# Side-chain replacements in a nanobody against a DUF3303 protein

The target is a DUF3303 domain-containing protein from an Omnitrophica bacterium.

Target sequence: MWYWLLATAKAHATPETIAAKRHQWVAQGKDGELAKRCRTAQRYVVEGASPTKVLWLLDTDAPDAVQLITDHFGDLWDIEVVQVTPQSMAQAGPK

Starting nanobody, numbered sequentially along the chain: DVQLVESGGGLVQPGGSLRLSCAASGDTISGYFLGWYRQAPGKQRELVATITPTGFTDYADSVKGRFTISRDNAKNTVYLQMNSLRPEDTAVYYCNAVDELGPNDYDNYWGQGTLVTVSS

Co-folded model of the target and the binder:
Amino acid sequence: MWYWLLATAKAHATPETIAAKRHQWVAQGKDGELAKRCRTAQRYVVEGASPTKVLWLLDTDAPDAVQLITDHFGDLWDIEVVQVTPQSMAQAGPK
Amino acid sequence: DVQLVESGGGLVQPGGSLRLSCAASGDTISGYFLGWYRQAPGKQRELVATITPTGFTDYADSVKGRFTISRDNAKNTVYLQMNSLRPEDTAVYYCNAVDELGPNDYDNYWGQGTLVTVSS
Repeated sequence: MWYWLLATAKAHATPETIAAKRHQWVAQGKDGELAKRCRTAQRYVVEGASPTKVLWLLDTDAPDAVQLITDHFGDLWDIEVVQVTPQSMAQAGPK
Repeated sequence: DVQLVESGGGLVQPGGSLRLSCAASGDTISGYFLGWYRQAPGKQRELVATITPTGFTDYADSVKGRFTISRDNAKNTVYLQMNSLRPEDTAVYYCNAVDELGPNDYDNYWGQGTLVTVSS
């Protein structure tokens, strides 16, 4: 199943606390735990967003994969979870 | 590759102080995210302190106000000053270095640890 996690930084988050949280995630091996649960796990920074926004794209069947992210980052980020289905541009059809 | 070597551990009485050092070799650590973690017997490894390349520091609540992380990029070394030590601070202390190479692409390095024992 495919998920977008749409994250907006909370008002108290700073560039420094955001960076520290991400590196603590890596140090604690949580990037590996996420990778074991997901066929795809990719983080994107939204360029120029105010407040700061990031996105995660996950392809996973593990119910706890999303929770790894929300438990670690939920103190600094408001996170919306949206289930999605990938489409090719050739298959998206006319609009 | 980066190698990390901790030193400065030992036996100290409650209320005492120690300074831990972690010397890095194999690369310059000026752009690395650095940290100290600790593991008490029968417990999981826990965050103690982290410091960013720009000098921003973050601390576990249990050590805030008592411990200070610092870095000396010229000596390729990170420090942990530990004051007002308590028996619950007894643990093996590990140095950590994280280098971000790109999106979801990190090198993550650990030292072998130095033992701190706080006992009367």

All structures and binding effects described here are predicted by computation, and none is measured in the laboratory.

## F56L+Y106R

F56L+Y106R is predicted to bind far worse than the starting design, which remains the baseline. In that design, binder F56 in CDR2 lies against target E16, T17 and A20, while Y106 in CDR3 hydrogen-bonds to target R22 and touches V26. The variant has no reliable pose. Leucine offers less surface, and arginine puts a positive charge near target R22, so either could be responsible.

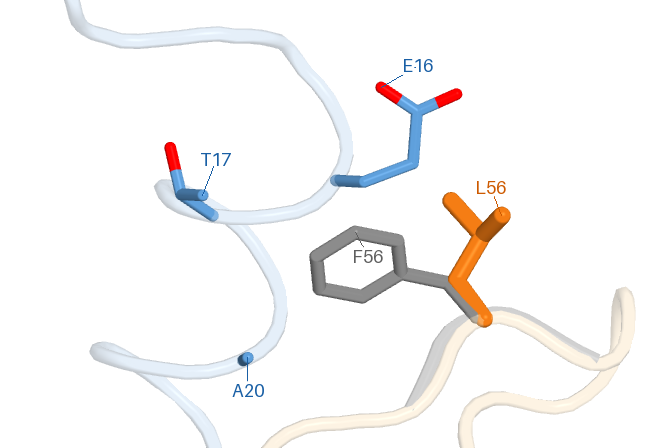
F56L is overlaid on the earlier pose, with the old side chain in gray, the new one in orange and target E16, T17 and A20 in blue. Dashes in these pictures mark polar contacts in a single prediction; the discussion ignores those that don't recur across predictions.

## N96Q+Y106F

The CDR3 pair N96Q+Y106F also underperforms in silico by a wide margin and is dropped. No dependable complex emerges. Phenylalanine lacks the hydroxyl available to Y106 for bonding to target R22, and glutamine lengthens a side chain that only grazes target A27. The two effects cannot be separated.

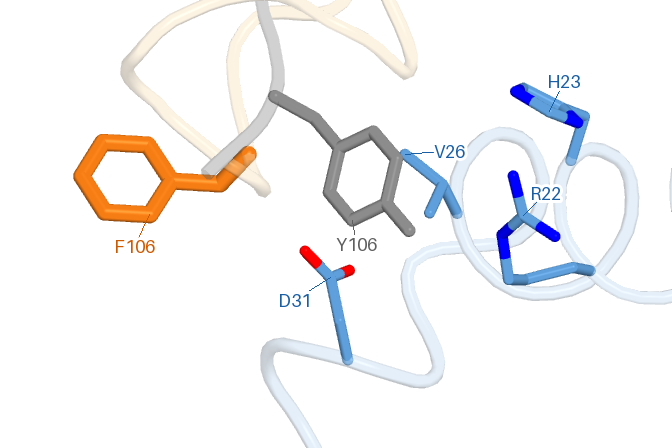
Y106F is overlaid on the earlier pose beside target R22, H23 and V26.

## V98L+E100Q+P103M

V98L+E100Q+P103M, all in CDR3, is predicted to weaken binding, so the baseline stands. Binder V98 sits against target H23, V26 and A27, E100 forms a salt bridge with target R22, and P103 brushes target Q42. The variant's placement is uncertain. Added bulk at 98, lost charge at 100 and a looser backbone at 103 are all possible causes.

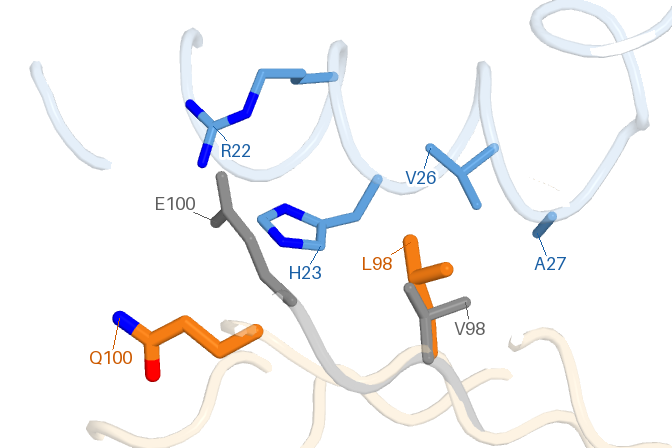
V98L and E100Q are overlaid on the earlier pose near target R22, H23, V26 and A27.

## F33N+T50S+N104Q

F33N+T50S+N104Q is expected to be a much weaker binder and is not kept. In the baseline, CDR1 residue F33 covers target A19 and H23, CDR2 residue T50 hydrogen-bonds to target Q24, and CDR3 residue N104 skims target A41, Q42 and R43. The variant lacks a credible pose. Small, polar asparagine seems a poor substitute for a ring lying on a helix, although this variant does not isolate it.

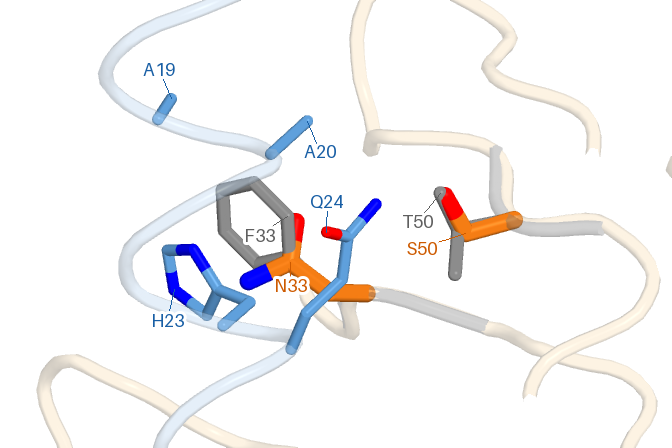
F33N and T50S are overlaid on the earlier pose with target A19, A20, H23 and Q24.

## T50S

Alone, T50S is predicted to bind about as well as the baseline and is not adopted. Serine retains the hydroxyl and the hydrogen bond to target Q24, though binder F33 loses contact with target A19. The threonine methyl appears dispensable, which suggests that the previous loss involves F33N or N104Q.

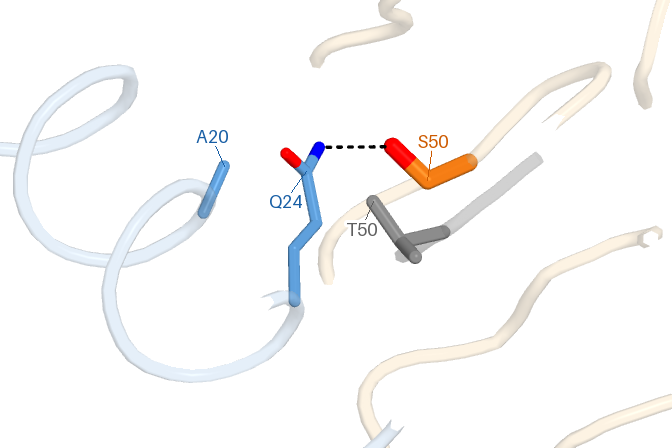
T50S is shown with target A20 and Q24.

## D58Y+L101V

D58Y+L101V outperforms the starting design in silico and becomes the baseline. At CDR2 position 58, the aspartate's hydrogen bond to target Q24 gives way to tyrosine packing against the same residue. CDR3 position 101 has no persistent target contact as leucine or valine. Elsewhere, binder Y106 gains contact with target H23, and binder N108 with target A27. A closer CDR3 fit may contribute, but neither replacement can be credited alone.

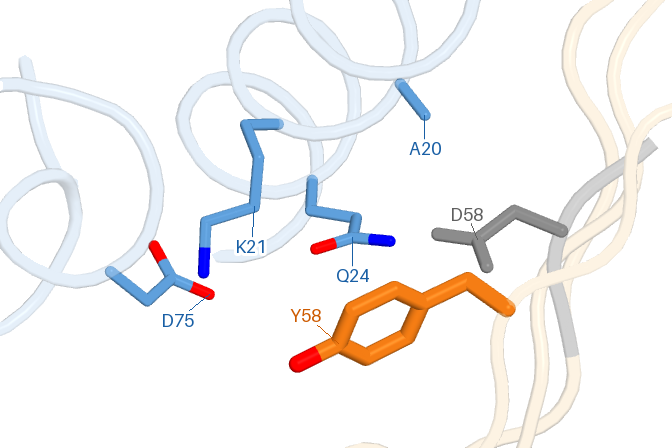
D58Y is shown among target A20, K21, Q24 and D75.

## F33L

F33L is predicted to weaken binding sharply, and phenylalanine stays. The CDR1 ring rests on target A19 and H23, whereas the leucine variant cannot be placed with confidence. Since leucine is also hydrophobic, the position probably needs the breadth or flatness of an aromatic ring.

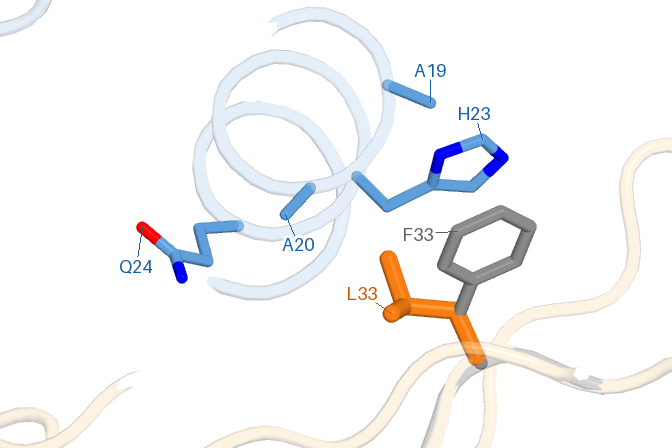
F33L is overlaid on the earlier pose next to target A19, A20, H23 and Q24.

## T54S+Y58D+N104D

T54S+Y58D+N104D is expected to be a stronger binder, and all three replacements enter the baseline. In CDR2, S54 hydrogen-bonds to target E16, which threonine only grazes, and the restored D58 recovers its hydrogen bond to target Q24. In CDR3, the hydrogen bond from N104 to target R22 gives way to salt bridges from D104 to target R22 and R43. A carboxylate suits these arginines, but its share of the gain is unknown. The result also shows that tyrosine at 58 is not essential.

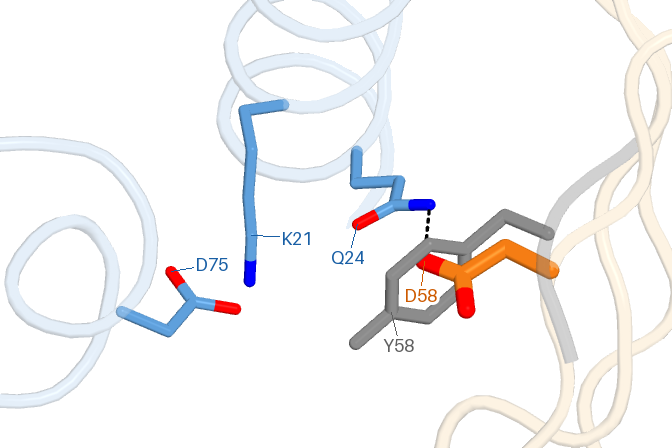
Y58D is shown with target K21, Q24 and D75.

## D99R

With D99R, the nanobody is predicted to bind better, and this variant becomes the baseline. The CDR3 aspartate has no lasting target contact, and arginine only brushes target H23. Meanwhile, binder V98 gains packing against target V26, and framework W110 against target A27. The benefit may be indirect, with the charge reversal helping an acidic loop settle onto the helix.

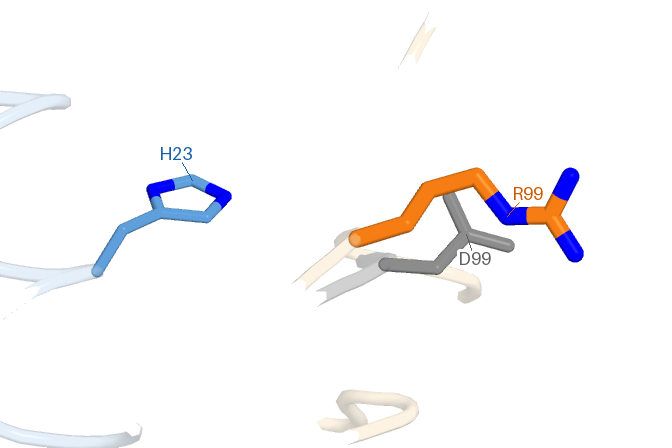
D99R is shown beside target H23.

## F33T+S54Y+E100D

F33T+S54Y+E100D underperforms the baseline in silico and is set aside. Binder F33 spans target A19, A20 and H23, but threonine reaches only H23, to which it hydrogen-bonds. Y54 rests against target E16 without serine's hydrogen bond. D100 bonds to target H23, which E100 by now merely grazes, and binder N108 loses its bond to the target A27 backbone. The new polar contacts apparently do not repay these losses.

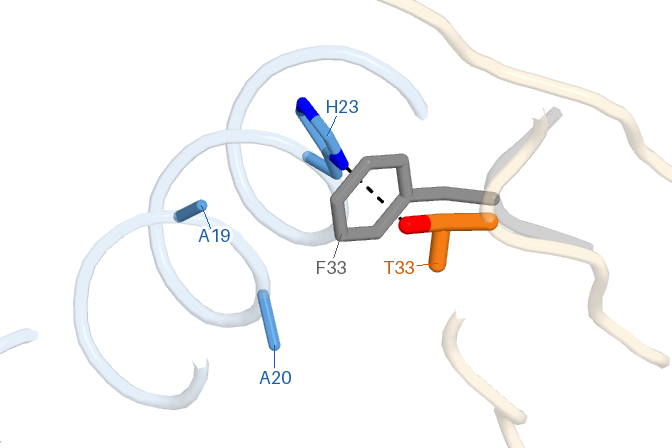
F33T is shown with target A19, A20 and H23.

## F33L+D104N+Y106W

F33L+D104N+Y106W is predicted to bind worse, leaving the baseline unchanged. Binder L33 keeps target A20 and H23 but misses A19. Neutral N104 gives up the salt bridge to target R22, which binder E100 takes over. W106 adds target R22 to tyrosine's contacts with H23 and V26, while framework Y37 loses target A27. The larger ring does not rescue the combination, and no single cause is isolated.

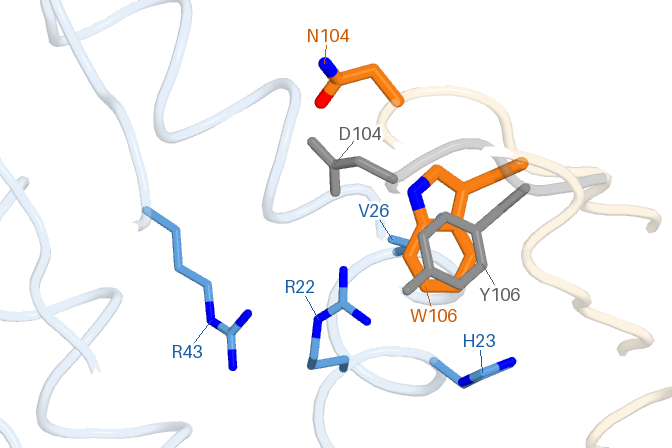
Y106W and D104N are shown with target R22, H23, V26 and R43.

## P103K+D105E

P103K+D105E is predicted to leave binding essentially unchanged and is not carried forward. Neither CDR3 position holds a stable contact with the target before or after replacement, which probably explains the tolerance.

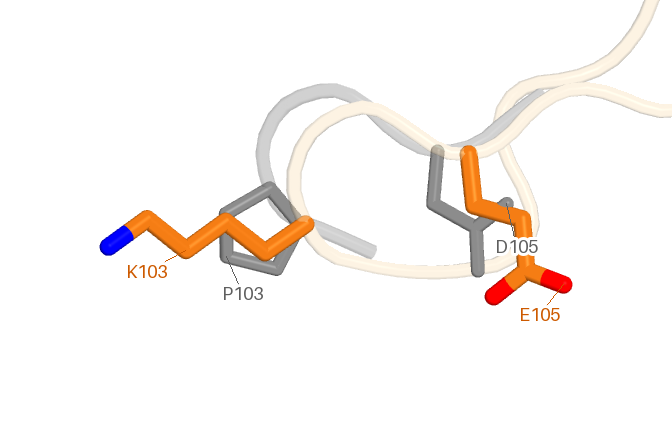
P103K and D105E are shown with no target residue close enough to draw.

## P103K

P103K alone likewise performs on a par with the baseline in silico, and proline is retained. Neither side chain engages the target consistently. The previous result is therefore unlikely to conceal two opposing effects.

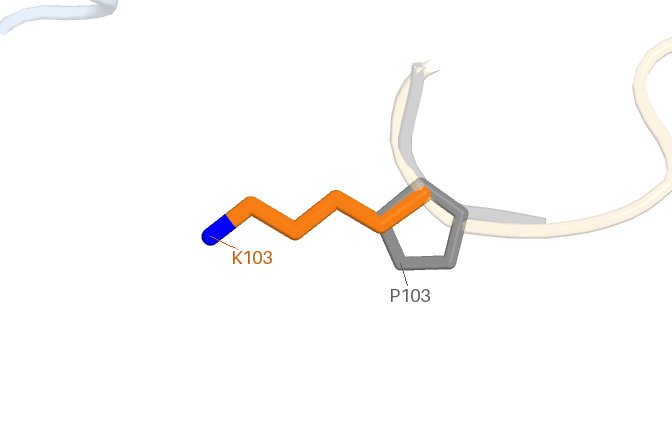
P103K is shown with no target residue within drawing range.

## S54V+E100A

S54V+E100A is expected to be a weaker binder and is discarded. Valine touches target E16 but has no hydroxyl to preserve serine's hydrogen bond. Binder position 100 stays in marginal contact with target H23, and binder N108 again loses its bond to the target A27 backbone. A nonpolar group is plausibly a poor partner for glutamate, although E100A may also contribute.

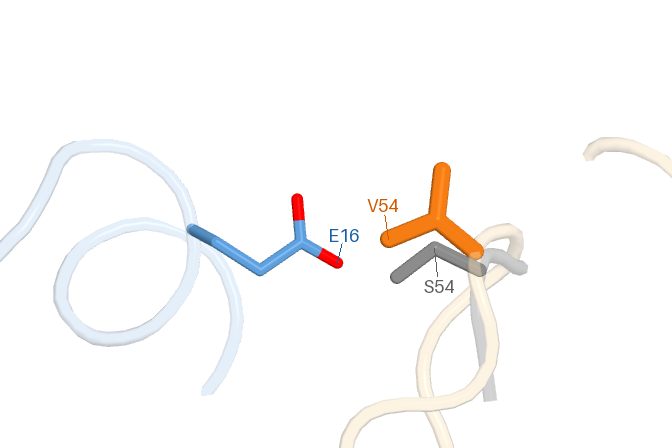
S54V is shown beside target E16.

## Y106W

On its own, Y106W is predicted to weaken binding, so tyrosine remains. Tryptophan keeps target H23 and V26 and extends to R22, whose salt bridge shifts from binder D104 to E100. Binder F33 trades target A19 for Q24, and binder N108 loses its bond to the target A27 backbone. The bulkier ring seems to disturb neighbouring interactions that are worth more than its added surface.

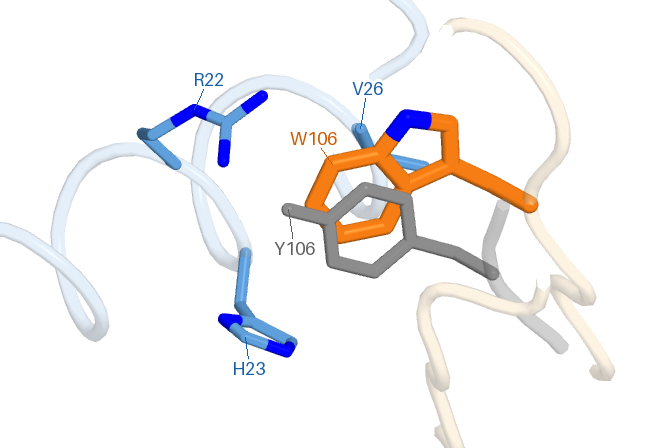
Y106W is shown with target R22, H23 and V26.

## F33L+T50Q

F33L+T50Q is predicted to bind much worse and is not retained. The variant has no well-defined pose. It removes the ring over target A19, A20 and H23 and lengthens binder residue 50, which both touches and hydrogen-bonds to target Q24. Because F33L alone causes a similar predicted loss in an earlier baseline, little can be concluded about glutamine.

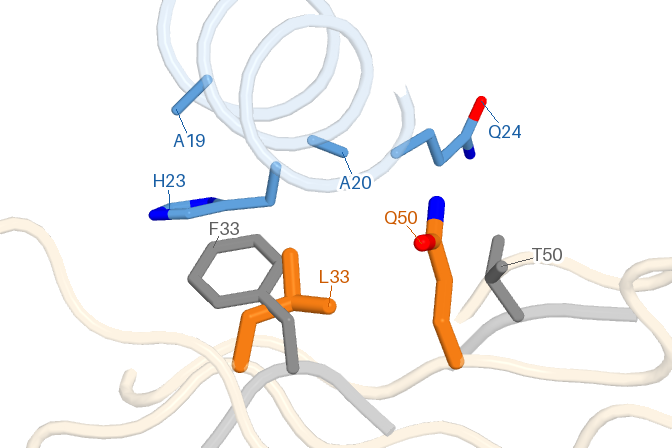
F33L and T50Q are overlaid on the earlier pose with target A19, A20, H23 and Q24.

## F33L+N96A

F33L+N96A greatly underperforms in silico, and the baseline holds. Again no trustworthy pose results. Binder N96 makes only glancing contact with target A27, so losing the F33 ring is the likelier cause, though a structural role for the asparagine is not excluded.

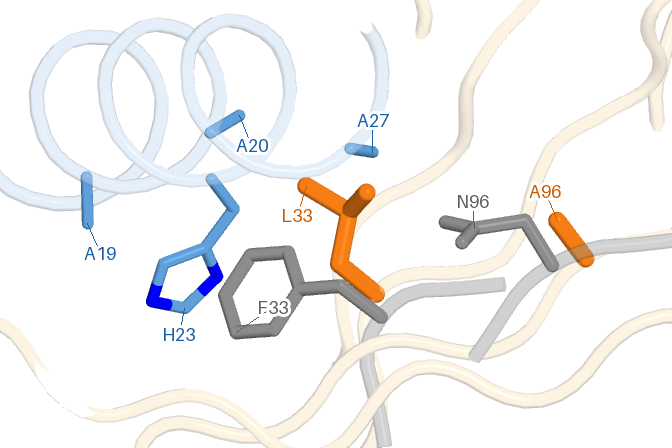
F33L and N96A are overlaid on the earlier pose with target A19, A20, H23 and A27.

## Final design and target preferences

The best design carries T54S+D99R+L101V+N104D, with position 58 back at aspartate. It is predicted to bind far better than the starting nanobody, and its interface is modelled with confidence.

Final sequence: DVQLVESGGGLVQPGGSLRLSCAASGDTISGYFLGWYRQAPGKQRELVATITPSGFTDYADSVKGRFTISRDNAKNTVYLQMNSLRPEDTAVYYCNAVREVGPDDYDNYWGQGTLVTVSS

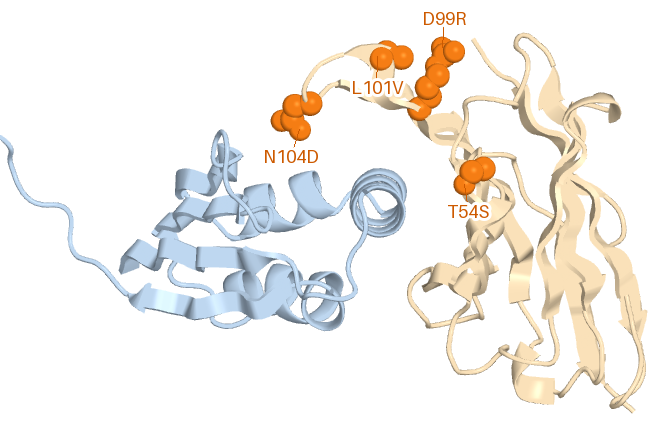
The final complex is shown with the target in pale blue, the binder in pale orange and side chains that differ from the start as orange spheres.

The predictions favor a binder that covers the target helix from E16 to Q28 with well-fitted nonpolar groups. The clearest preference is for binder F33 over target A19, A20 and H23, as every variant with a smaller residue there is predicted to bind worse. Binder Y106 suits target H23 and V26 better than tryptophan does. Binder V98 covers target H23, V26 and A27, and F56 covers target E16 and T17, though neither is tested alone. From the framework, Y37, L47 and W110 add packing around target Q24, A27 and Q28.

The favored design meets the target's polar groups with short partners. Binder T52 and S54 hydrogen-bond to target E16, T50 and D58 to target Q24, and N108 to the backbone of target V26 and A27, while acidic D104 pairs with target R22. Arginine is preferred to aspartate at binder position 99 despite little direct contact, and the replacements tried at 103 and 105 make little difference.

The predictions argue against shrinking binder F33 or enlarging Y106. More tentatively, because the evidence comes from combined replacements, they also disfavor a bulky or nonpolar residue at binder position 54 and removal of the charge at 104.